# Substitutions in a nanobody against thermonuclease

The target is thermonuclease from Microbulbifer.

Target sequence: MKKLLLLCVFSTTLQAAPLTNFQIIDGDTVHGYIGSEYTEIRLQCIDAPETYPSTQSHGPESTQTLIDLLSYGPVDFQSTGRDQYGRETGYLFVNGYNINQEMVARGAAWNYAYYCGNKFELEQDIAYYSNLGLWEDSAPKDPYCFRKNLDRDFCYYNPENNFVLDD

Starting nanobody, numbered sequentially along the chain: QVQLVESGGGLVRTGGSLRLSCAASGSSSFILFAKWYRQAPGLQREWIATILTLSFTEYASSVEGRFTGSRENEETVYLYLNNLEPEDTAVYYCEVFDRRTKKSYWGQGTQVTVSS

This is the structural model for those sequences.
Amino acid sequence: MKKLLLLCVFSTTLQAAPLTNFQIIDGDTVHGYIGSEYTEIRLQCIDAPETYPSTQSHGPESTQTLIDLLSYGPVDFQSTGRDQYGRETGYLFVNGYNINQEMVARGAAWNYAYYCGNKFELEQDIAYYSNLGLWEDSAPKDPYCFRKNLDRDFCYYNPENNFVLDD
Amino acid sequence: QVQLVESGGGLVRTGGSLRLSCAASGSSSFILFAKWYRQAPGLQREWIATILTLSFTEYASSVEGRFTGSRENEETVYLYLNNLEPEDTAVYYCEVFDRRTKKSYWGQGTQVTVSS
Repeated sequence: MKKLLLLCVFSTTLQAAPLTNFQIIDGDTVHGYIGSEYTEIRLQCIDAPETYPSTQSHGPESTQTLIDLLSYGPVDFQSTGRDQYGRETGYLFVNGYNINQEMVARGAAWNYAYYCGNKFELEQDIAYYSNLGLWEDSAPKDPYCFRKNLDRDFCYYNPENNFVLDD
Repeated sequence: QVQLVESGGGLVRTGGSLRLSCAASGSSSFILFAKWYRQAPGLQREWIATILTLSFTEYASSVEGRFTGSRENEETVYLYLNNLEPEDTAVYYCEVFDRRTKKSYWGQGTQVTVSS
């Protein structure tokens, strides 16, 4: 008798679950419930202008943009892991749209290149060259640099350094 | 240089639909975002839509709910015109910002005529 080797191909599709009774804390942080479990969520691959303890330019507007985007329908959360503070990291979806991506495209958050490389670099370029949201400022500062009171070249976006734009 | 060609215009009855196309060509063209305008005879050019992302397109109030912008790929965007009215008769233009050249480019326009 030939043994049939059943290859179980596990789909690599990431599972998402409803996020309910949620509160938007700032432009990259949401608290709410996955089922009955209270969950603190950090939106992965984006970095929003600060609102606490000090307010960065466009911090409140970033928070309001996230509020608006999450108001368009039921919110699903796709977990990618936990950070060093125990928060769940991942992506939010509304009506099939990636909300992390939309935050960057609208100039409500930066592409977090340190952790995610060029993941939302196209969306950041859209917002940058359209002068949307935080890119209305003449010299927007990276939120990390704002938190650390740094003023270095790496604190400022330079699209000429983008990998995709080879000359 | 990036060159743009609008197409898809024509004659259509009131209530009809058209799909306008804006296609960029040239070495290394890459549409970052696009804007649609129209100009009726004797009137100023009017902005009608900006296509940023699949989920983020802005519209003038005169066309919101009837027109839908979309991106096909790096070189082509569309404007879907639905429920057309005689007042929509105009030459339609696209303007694109090219990611590689960091410049804006215009097409020659495509005529849309809506008959009663």

All structures, and every judgment of whether a substitution strengthens, weakens or preserves binding, are computed rather than measured.

## L32I

Applied to the starting design, which is the first incumbent (the best design so far), L32I is predicted to strongly disfavor binding. Binder L32, in CDR1, lies against the target helix bearing D125, I126 and Y129. The mutant cannot be placed reliably on the target, so its contacts are unknown. Isoleucine has the same volume as leucine but branches closer to the backbone, which suggests that shape matters here as well as hydrophobicity. L32 is retained.

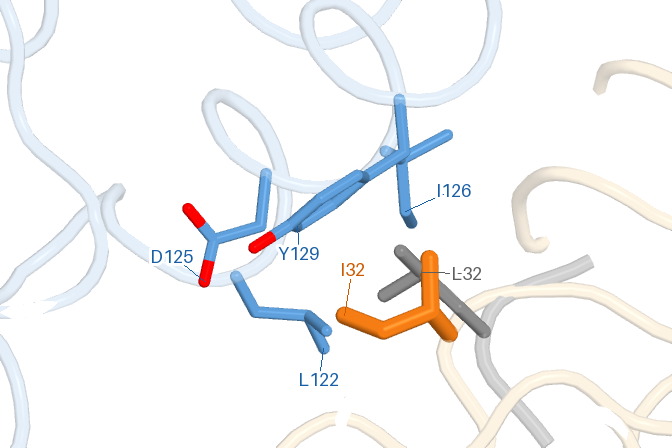
L32I near target L122, D125, I126 and Y129, with the old side chain in gray, the new one in orange and target residues in blue. The close-ups each come from a single predicted structure, whose polar contacts are dashed; only those that persist from model to model count as bonds in the text.

## F33V

Bearing F33V, the binder is expected to bind the target much less strongly. In the incumbent, F33 of CDR1 rests on target Y129 and S130, whereas the mutant has no dependable docked structure. Valine is shorter and lacks a ring, so it probably cannot cover the same surface. The substitution is dropped.

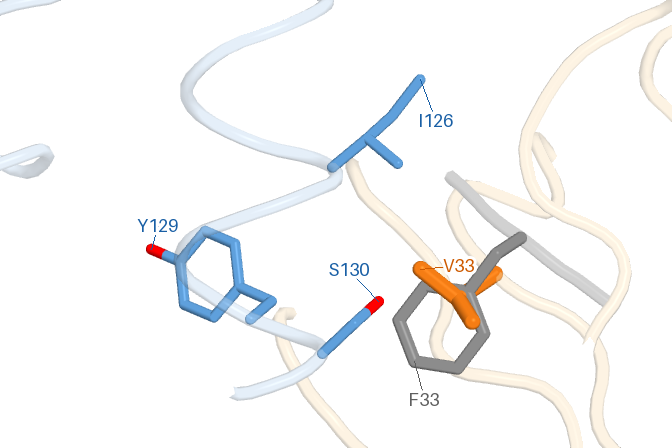
F33V with target I126, Y129 and S130.

## F56Q

The computed effect of F56Q is highly unfavorable for binding. Binder F56, in CDR2, packs against target R106, and the mutant's position on the target is uncertain. An aromatic face is a good partner for arginine's flat, charged end, and a flexible amide may be a poor substitute. F56 stays.

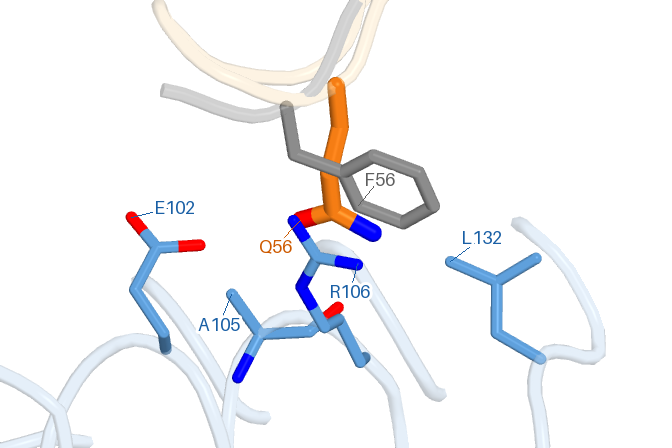
F56Q with target E102, A105, R106 and L132.

## T53I

Predicted affinity for the T53I mutant falls sharply. T53 of CDR2 only grazes target E102, A105 and I126, yet replacing it leaves no credible model of the complex. Such light contacts do not explain the size of the loss, although the site may need a hydroxyl or lack room for a larger side chain. The incumbent stands.

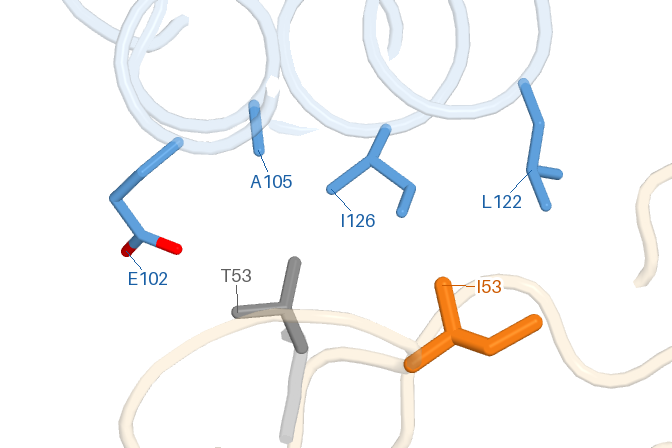
T53I with target E102, A105, L122 and I126.

## S55A

The modeled complex suggests that S55A tightens binding relative to the incumbent. S55 of CDR2 packs against target Y97 and hydrogen-bonds to target E102. Alanine packs against both, and its backbone forms a hydrogen bond to target R106. Binder T53 now hydrogen-bonds to E102, while binder R99 loses contact with target V164.

Removing the serine hydroxyl appears to let the loop settle more favorably, with the glutamate still given a polar partner. S55A is carried forward.

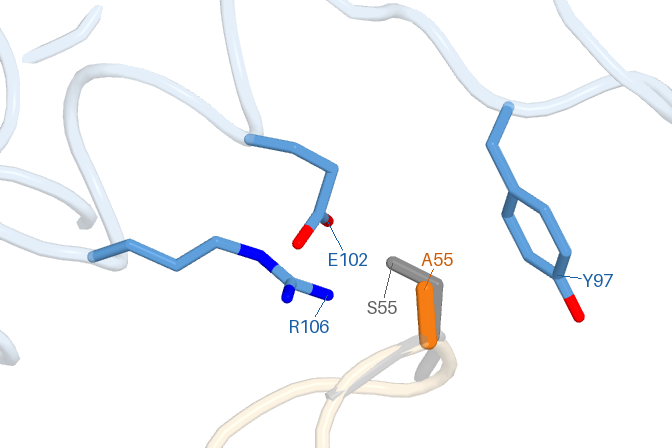
S55A with target Y97, E102 and R106.

## F33Y and R99L

Under F33Y and R99L together, the interface is predicted to become much weaker. Binder F33 contacts target Y129 and S130, while R99 of CDR3 forms salt bridges with target E121 and D125 and lies against L122. The mutant yields no trustworthy pose. Leucine cannot pair with the acids, and tyrosine adds a hydroxyl that needs room, so either could be responsible. Neither is kept.

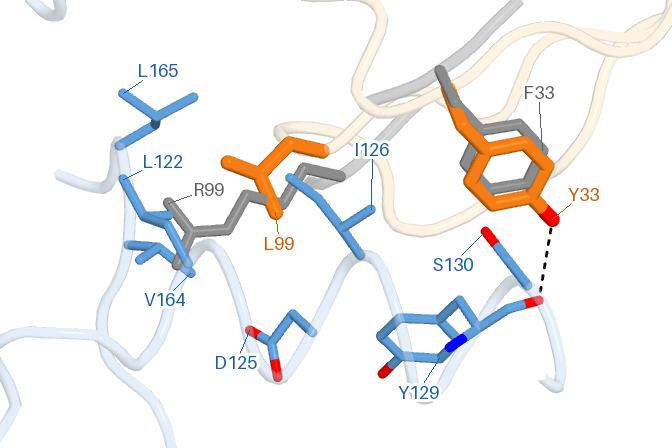
R99L and F33Y with target L122, D125, I126, Y129, S130, V164 and L165.

## F97Q

Introduced into the incumbent, F97Q is computed to disfavor binding heavily. F97 of CDR3 meets target Y129, as do binder L32 and F33. No reliable complex emerges with glutamine. A polar amide plausibly disrupts the nonpolar cluster around this tyrosine, and F97 is retained.

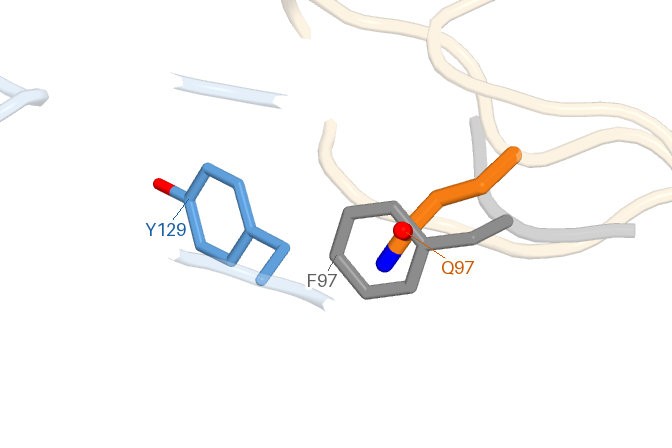
F97Q with target Y129.

## L54P

With L54P, the binder is predicted to bind the target more strongly. Leucine and proline alike make only marginal contact with target Y97 from this CDR2 position, but nearby binder F56 gains packing against target L132. Proline restricts the backbone and may hold the loop in a shape that suits its neighbors. The mutant, carrying L54P and S55A, becomes the incumbent.

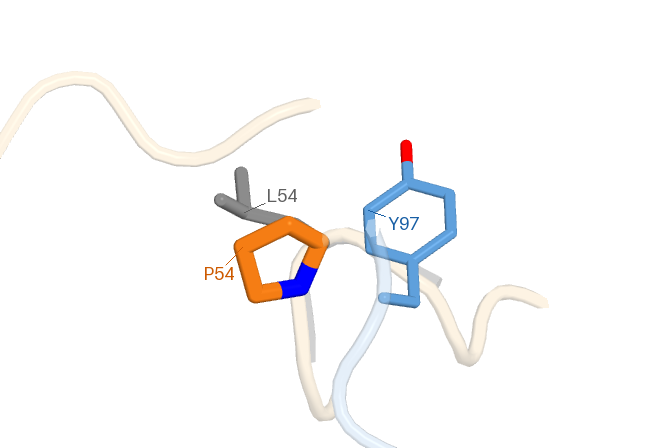
L54P with target Y97.

## S27A and F56I

The modeled effect of S27A with F56I is strongly unfavorable for binding. Position 27, in CDR1, has no stable target contact as either residue. At binder position 56, isoleucine keeps target R106 but exchanges L132 for A105. Binder T53 gains packing against target I126 and loses its hydrogen bond to E102, while binder A55 loses both its E102 contact and its backbone bond to R106.

The altered CDR2 network points toward F56I, although the two substitutions are not separated. Both are discarded.

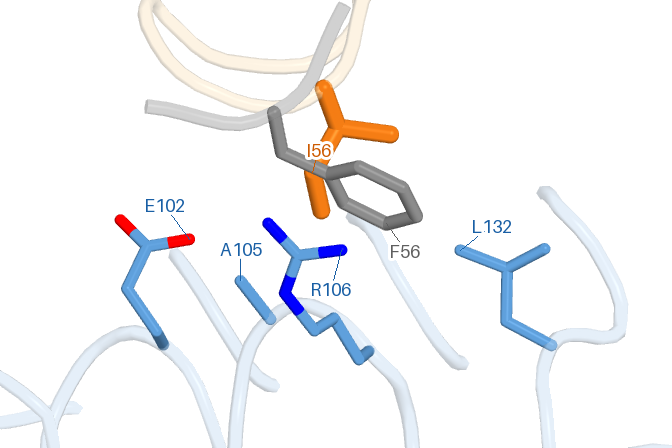
F56I with target E102, A105, R106 and L132.

## S28D

Predicted affinity for the S28D mutant stays about the same. S28 of CDR1 brushes target D167, and aspartate makes no lasting contact. The new charge might repel this acidic end of the target, but the position seems too peripheral for that to matter. The incumbent keeps S28.

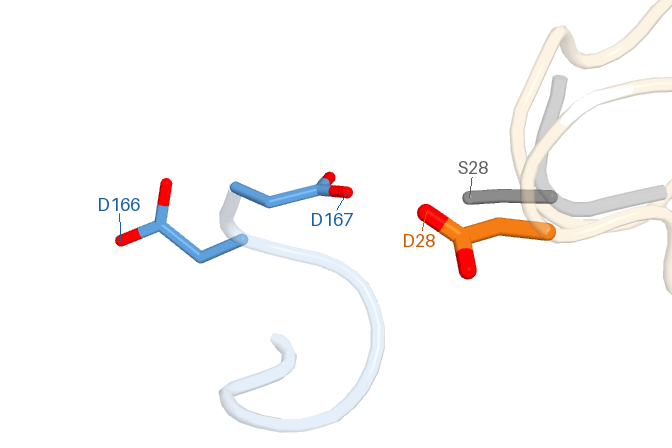
S28D with target D166 and D167.

## T57I and D98N

Modeling suggests that T57I and D98N together tighten binding. Neither position 57 in CDR2 nor position 98 in CDR3 touches the target consistently, before or after. The gains lie elsewhere: binder L52 recovers a contact with target L132 seen in the starting design, and binder T53 packs against target E102.

An indirect effect on loop shape is possible, as is a benefit from removing a negative charge near an acidic surface, but neither substitution can be credited alone. Both join the incumbent.

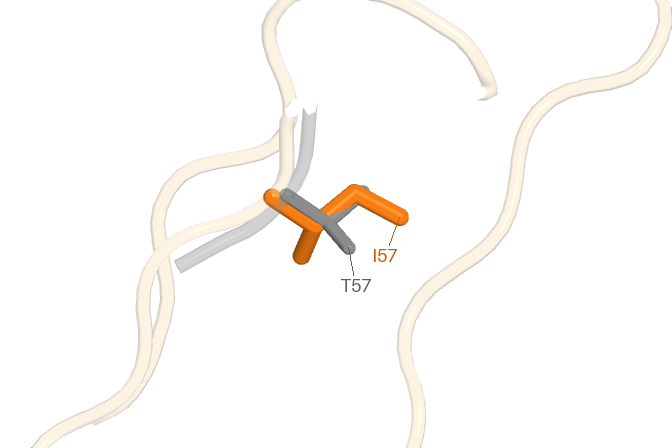
T57I, with no target residue close enough to be drawn.

## F97G and R100K

Under F97G and R100K, the interface is expected to weaken greatly. In the incumbent's CDR3, F97 packs against target Y129 and R100 only skims target V164 and L165. The mutant has no well-defined binding mode. Glycine removes the ring and loosens the backbone, whereas lysine preserves the charge. Together with F97Q, this makes loss of the ring the likelier cause, without excluding R100K. The pair is dropped.

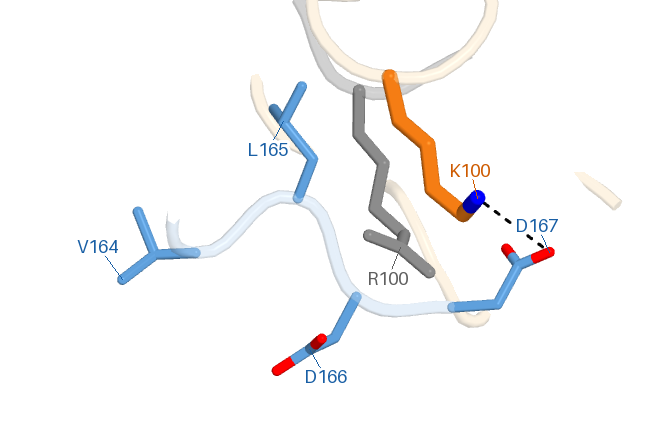
R100K with target V164, L165, D166 and D167.

## R99M and K102R

Applied to the incumbent, R99M with K102R is predicted to disfavor binding severely. At binder position 99, methionine keeps contact with target L122 but loses L165 and the salt bridges to E121 and D125. Also in CDR3, arginine at 102 gives up the lysine's salt bridge to target E160, keeps packing against Y129, and hydrogen-bonds to Y129 and the backbone of target P159. Binder L32 gains contact with target L122.

The new interactions apparently fail to make up for the lost charge pairs. Neither substitution is carried forward.

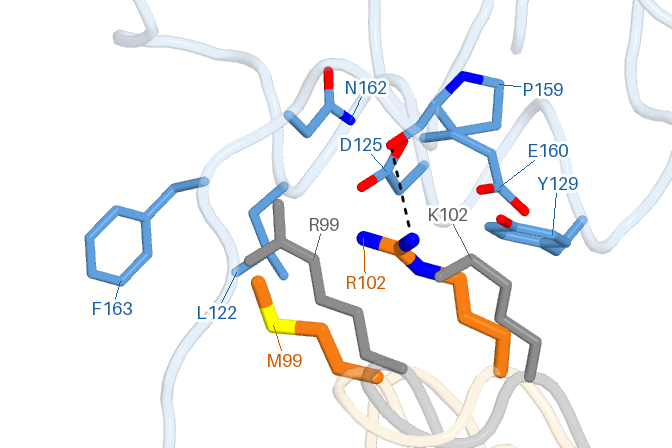
K102R and R99M with target L122, D125, Y129, P159, E160, N162 and F163.

## F56M

Bearing F56M, the binder is computed to bind far less strongly. In this incumbent, F56 rests on target R106, and methionine touches target A105 and L132 as well. However, binder L52 loses L132, and binder T53 loses its packing and hydrogen bond with target E102.

Designs with glutamine, isoleucine or methionine here all fare poorly, suggesting that the flat ring supports CDR2 in a way that hydrophobicity alone does not. F56 remains.

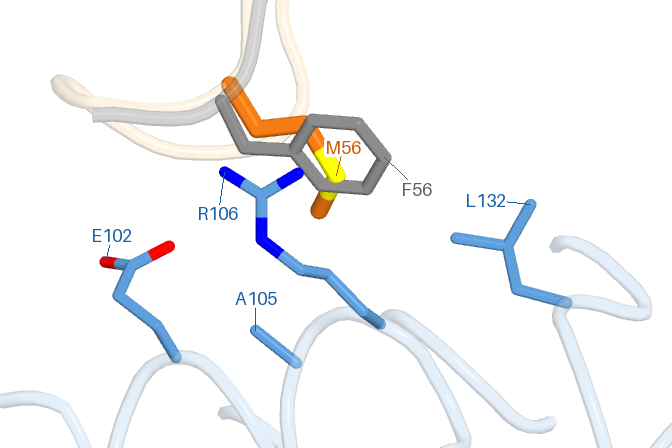
F56M with target E102, A105, R106 and L132.

## F33K

The predicted effect of F33K is unfavorable for binding. Packing against target Y129 gives way to hydrogen bonds with its backbone and with target S130, and binder L52 loses contact with target L132. The penalty is smaller than for valine, perhaps because lysine can still reach the helix, but polar bonds seem not to replace the ring. F33 is kept.

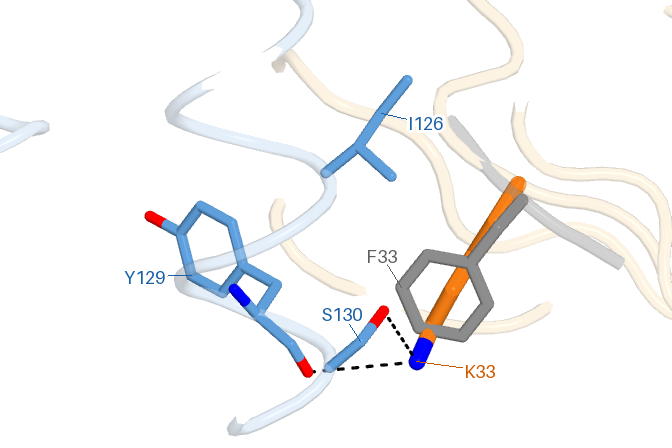
F33K with target I126, Y129 and S130.

## A55Y

Predicted affinity for the A55Y mutant goes down. Tyrosine preserves the alanine's contacts with target Y97 and E102 and its backbone bond to R106, and also reaches target Y72. Binder R99 loses contact with target L165. These changes do not clearly explain the decline, though the added bulk may strain the fit of CDR2. A55 stays.

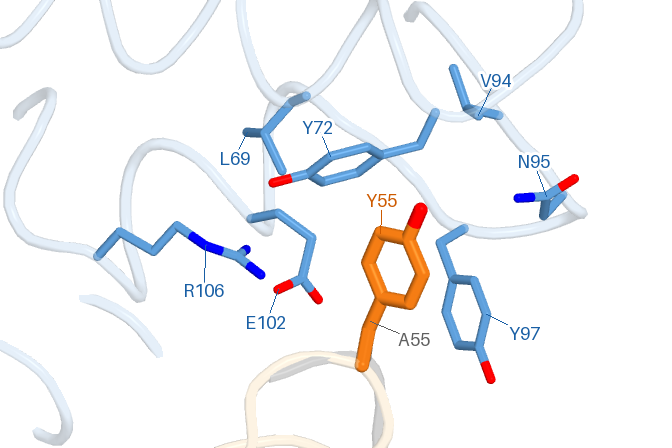
A55Y with target L69, Y72, V94, N95, Y97, E102 and R106.

## L52Y

The modeled complex indicates that L52Y tightens binding compared with the incumbent. Both leucine and tyrosine at this CDR2 position lie against target I126 and L132, so no new partner accounts for the gain. The broader ring may cover the same hydrophobic patch more fully. L52Y enters the incumbent.

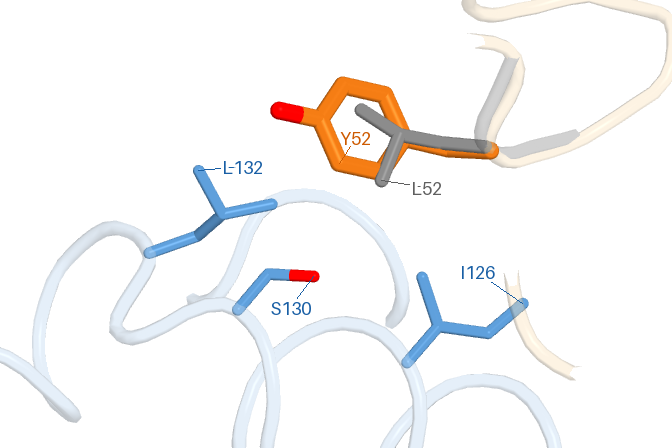
L52Y with target I126, S130 and L132.

## K102R

Under K102R alone, the interface is predicted to become neither appreciably stronger nor weaker. In this comparison, both lysine and arginine pack against target Y129, and binder Y52 gains contact with target S130. Either long, basic side chain seems acceptable. This implicates R99M in the earlier paired loss, although the background now differs by L52Y. The incumbent keeps K102.

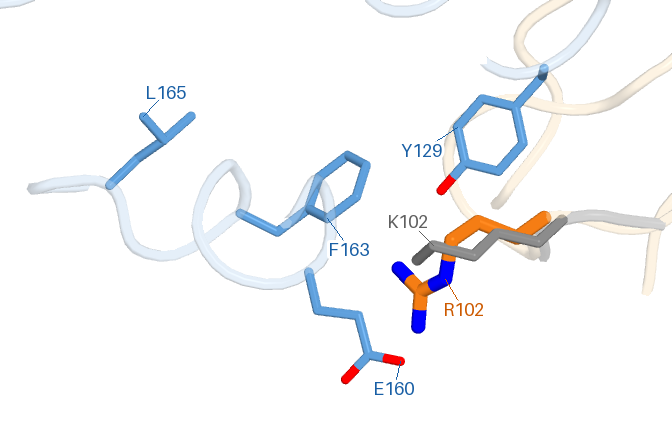
K102R with target Y129, E160, F163 and L165.

## L52Y, L54P, S55A, T57I and D98N combined

The best design overall carries these five substitutions. It is predicted to bind far better than the starting nanobody, and its interface is modeled with confidence.

Final sequence: QVQLVESGGGLVRTGGSLRLSCAASGSSSFILFAKWYRQAPGLQREWIATIYTPAFIEYASSVEGRFTGSRENEETVYLYLNNLEPEDTAVYYCEVFNRRTKKSYWGQGTQVTVSS

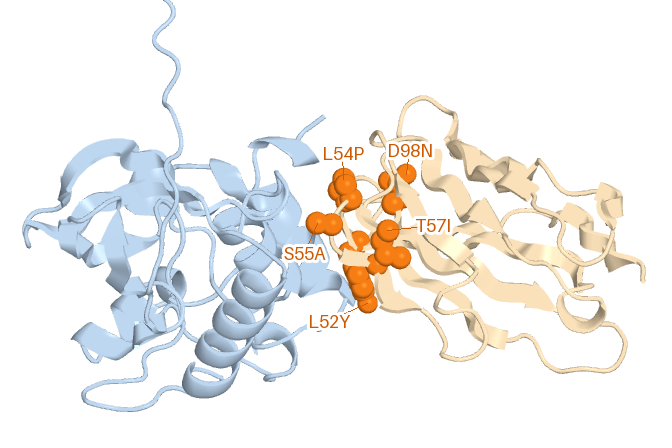
The whole final complex, with the target in pale blue, the binder in pale orange and side chains that differ from the start as orange spheres.

## What the target wants from a binder

The predictions favor well-fitted nonpolar side chains along the target helix spanning E121 to S130. Binder F30 meets target L122, binder L32 lies across D125, I126 and Y129, and binder F33, F97 and K102 also gather around Y129. Arginine is favored at binder position 99, where it pairs with target E121 and D125, while position 102 accepts lysine or arginine.

In CDR2, the models prefer tyrosine at 52 over target I126 and L132, threonine at 53 to bond with target E102, proline at 54, a small alanine at 55, and phenylalanine at 56 against target R106. Binder I57 and N98 are favored as a pair despite making no steady contact.

The predictions argue against replacing the rings at binder positions 33, 56 and 97 with nonaromatic side chains, placing isoleucine at 32 or 53, putting a bulky ring at 55, or removing the charge at 99. They favor preserving the existing packing and polar network over simply touching more of the target.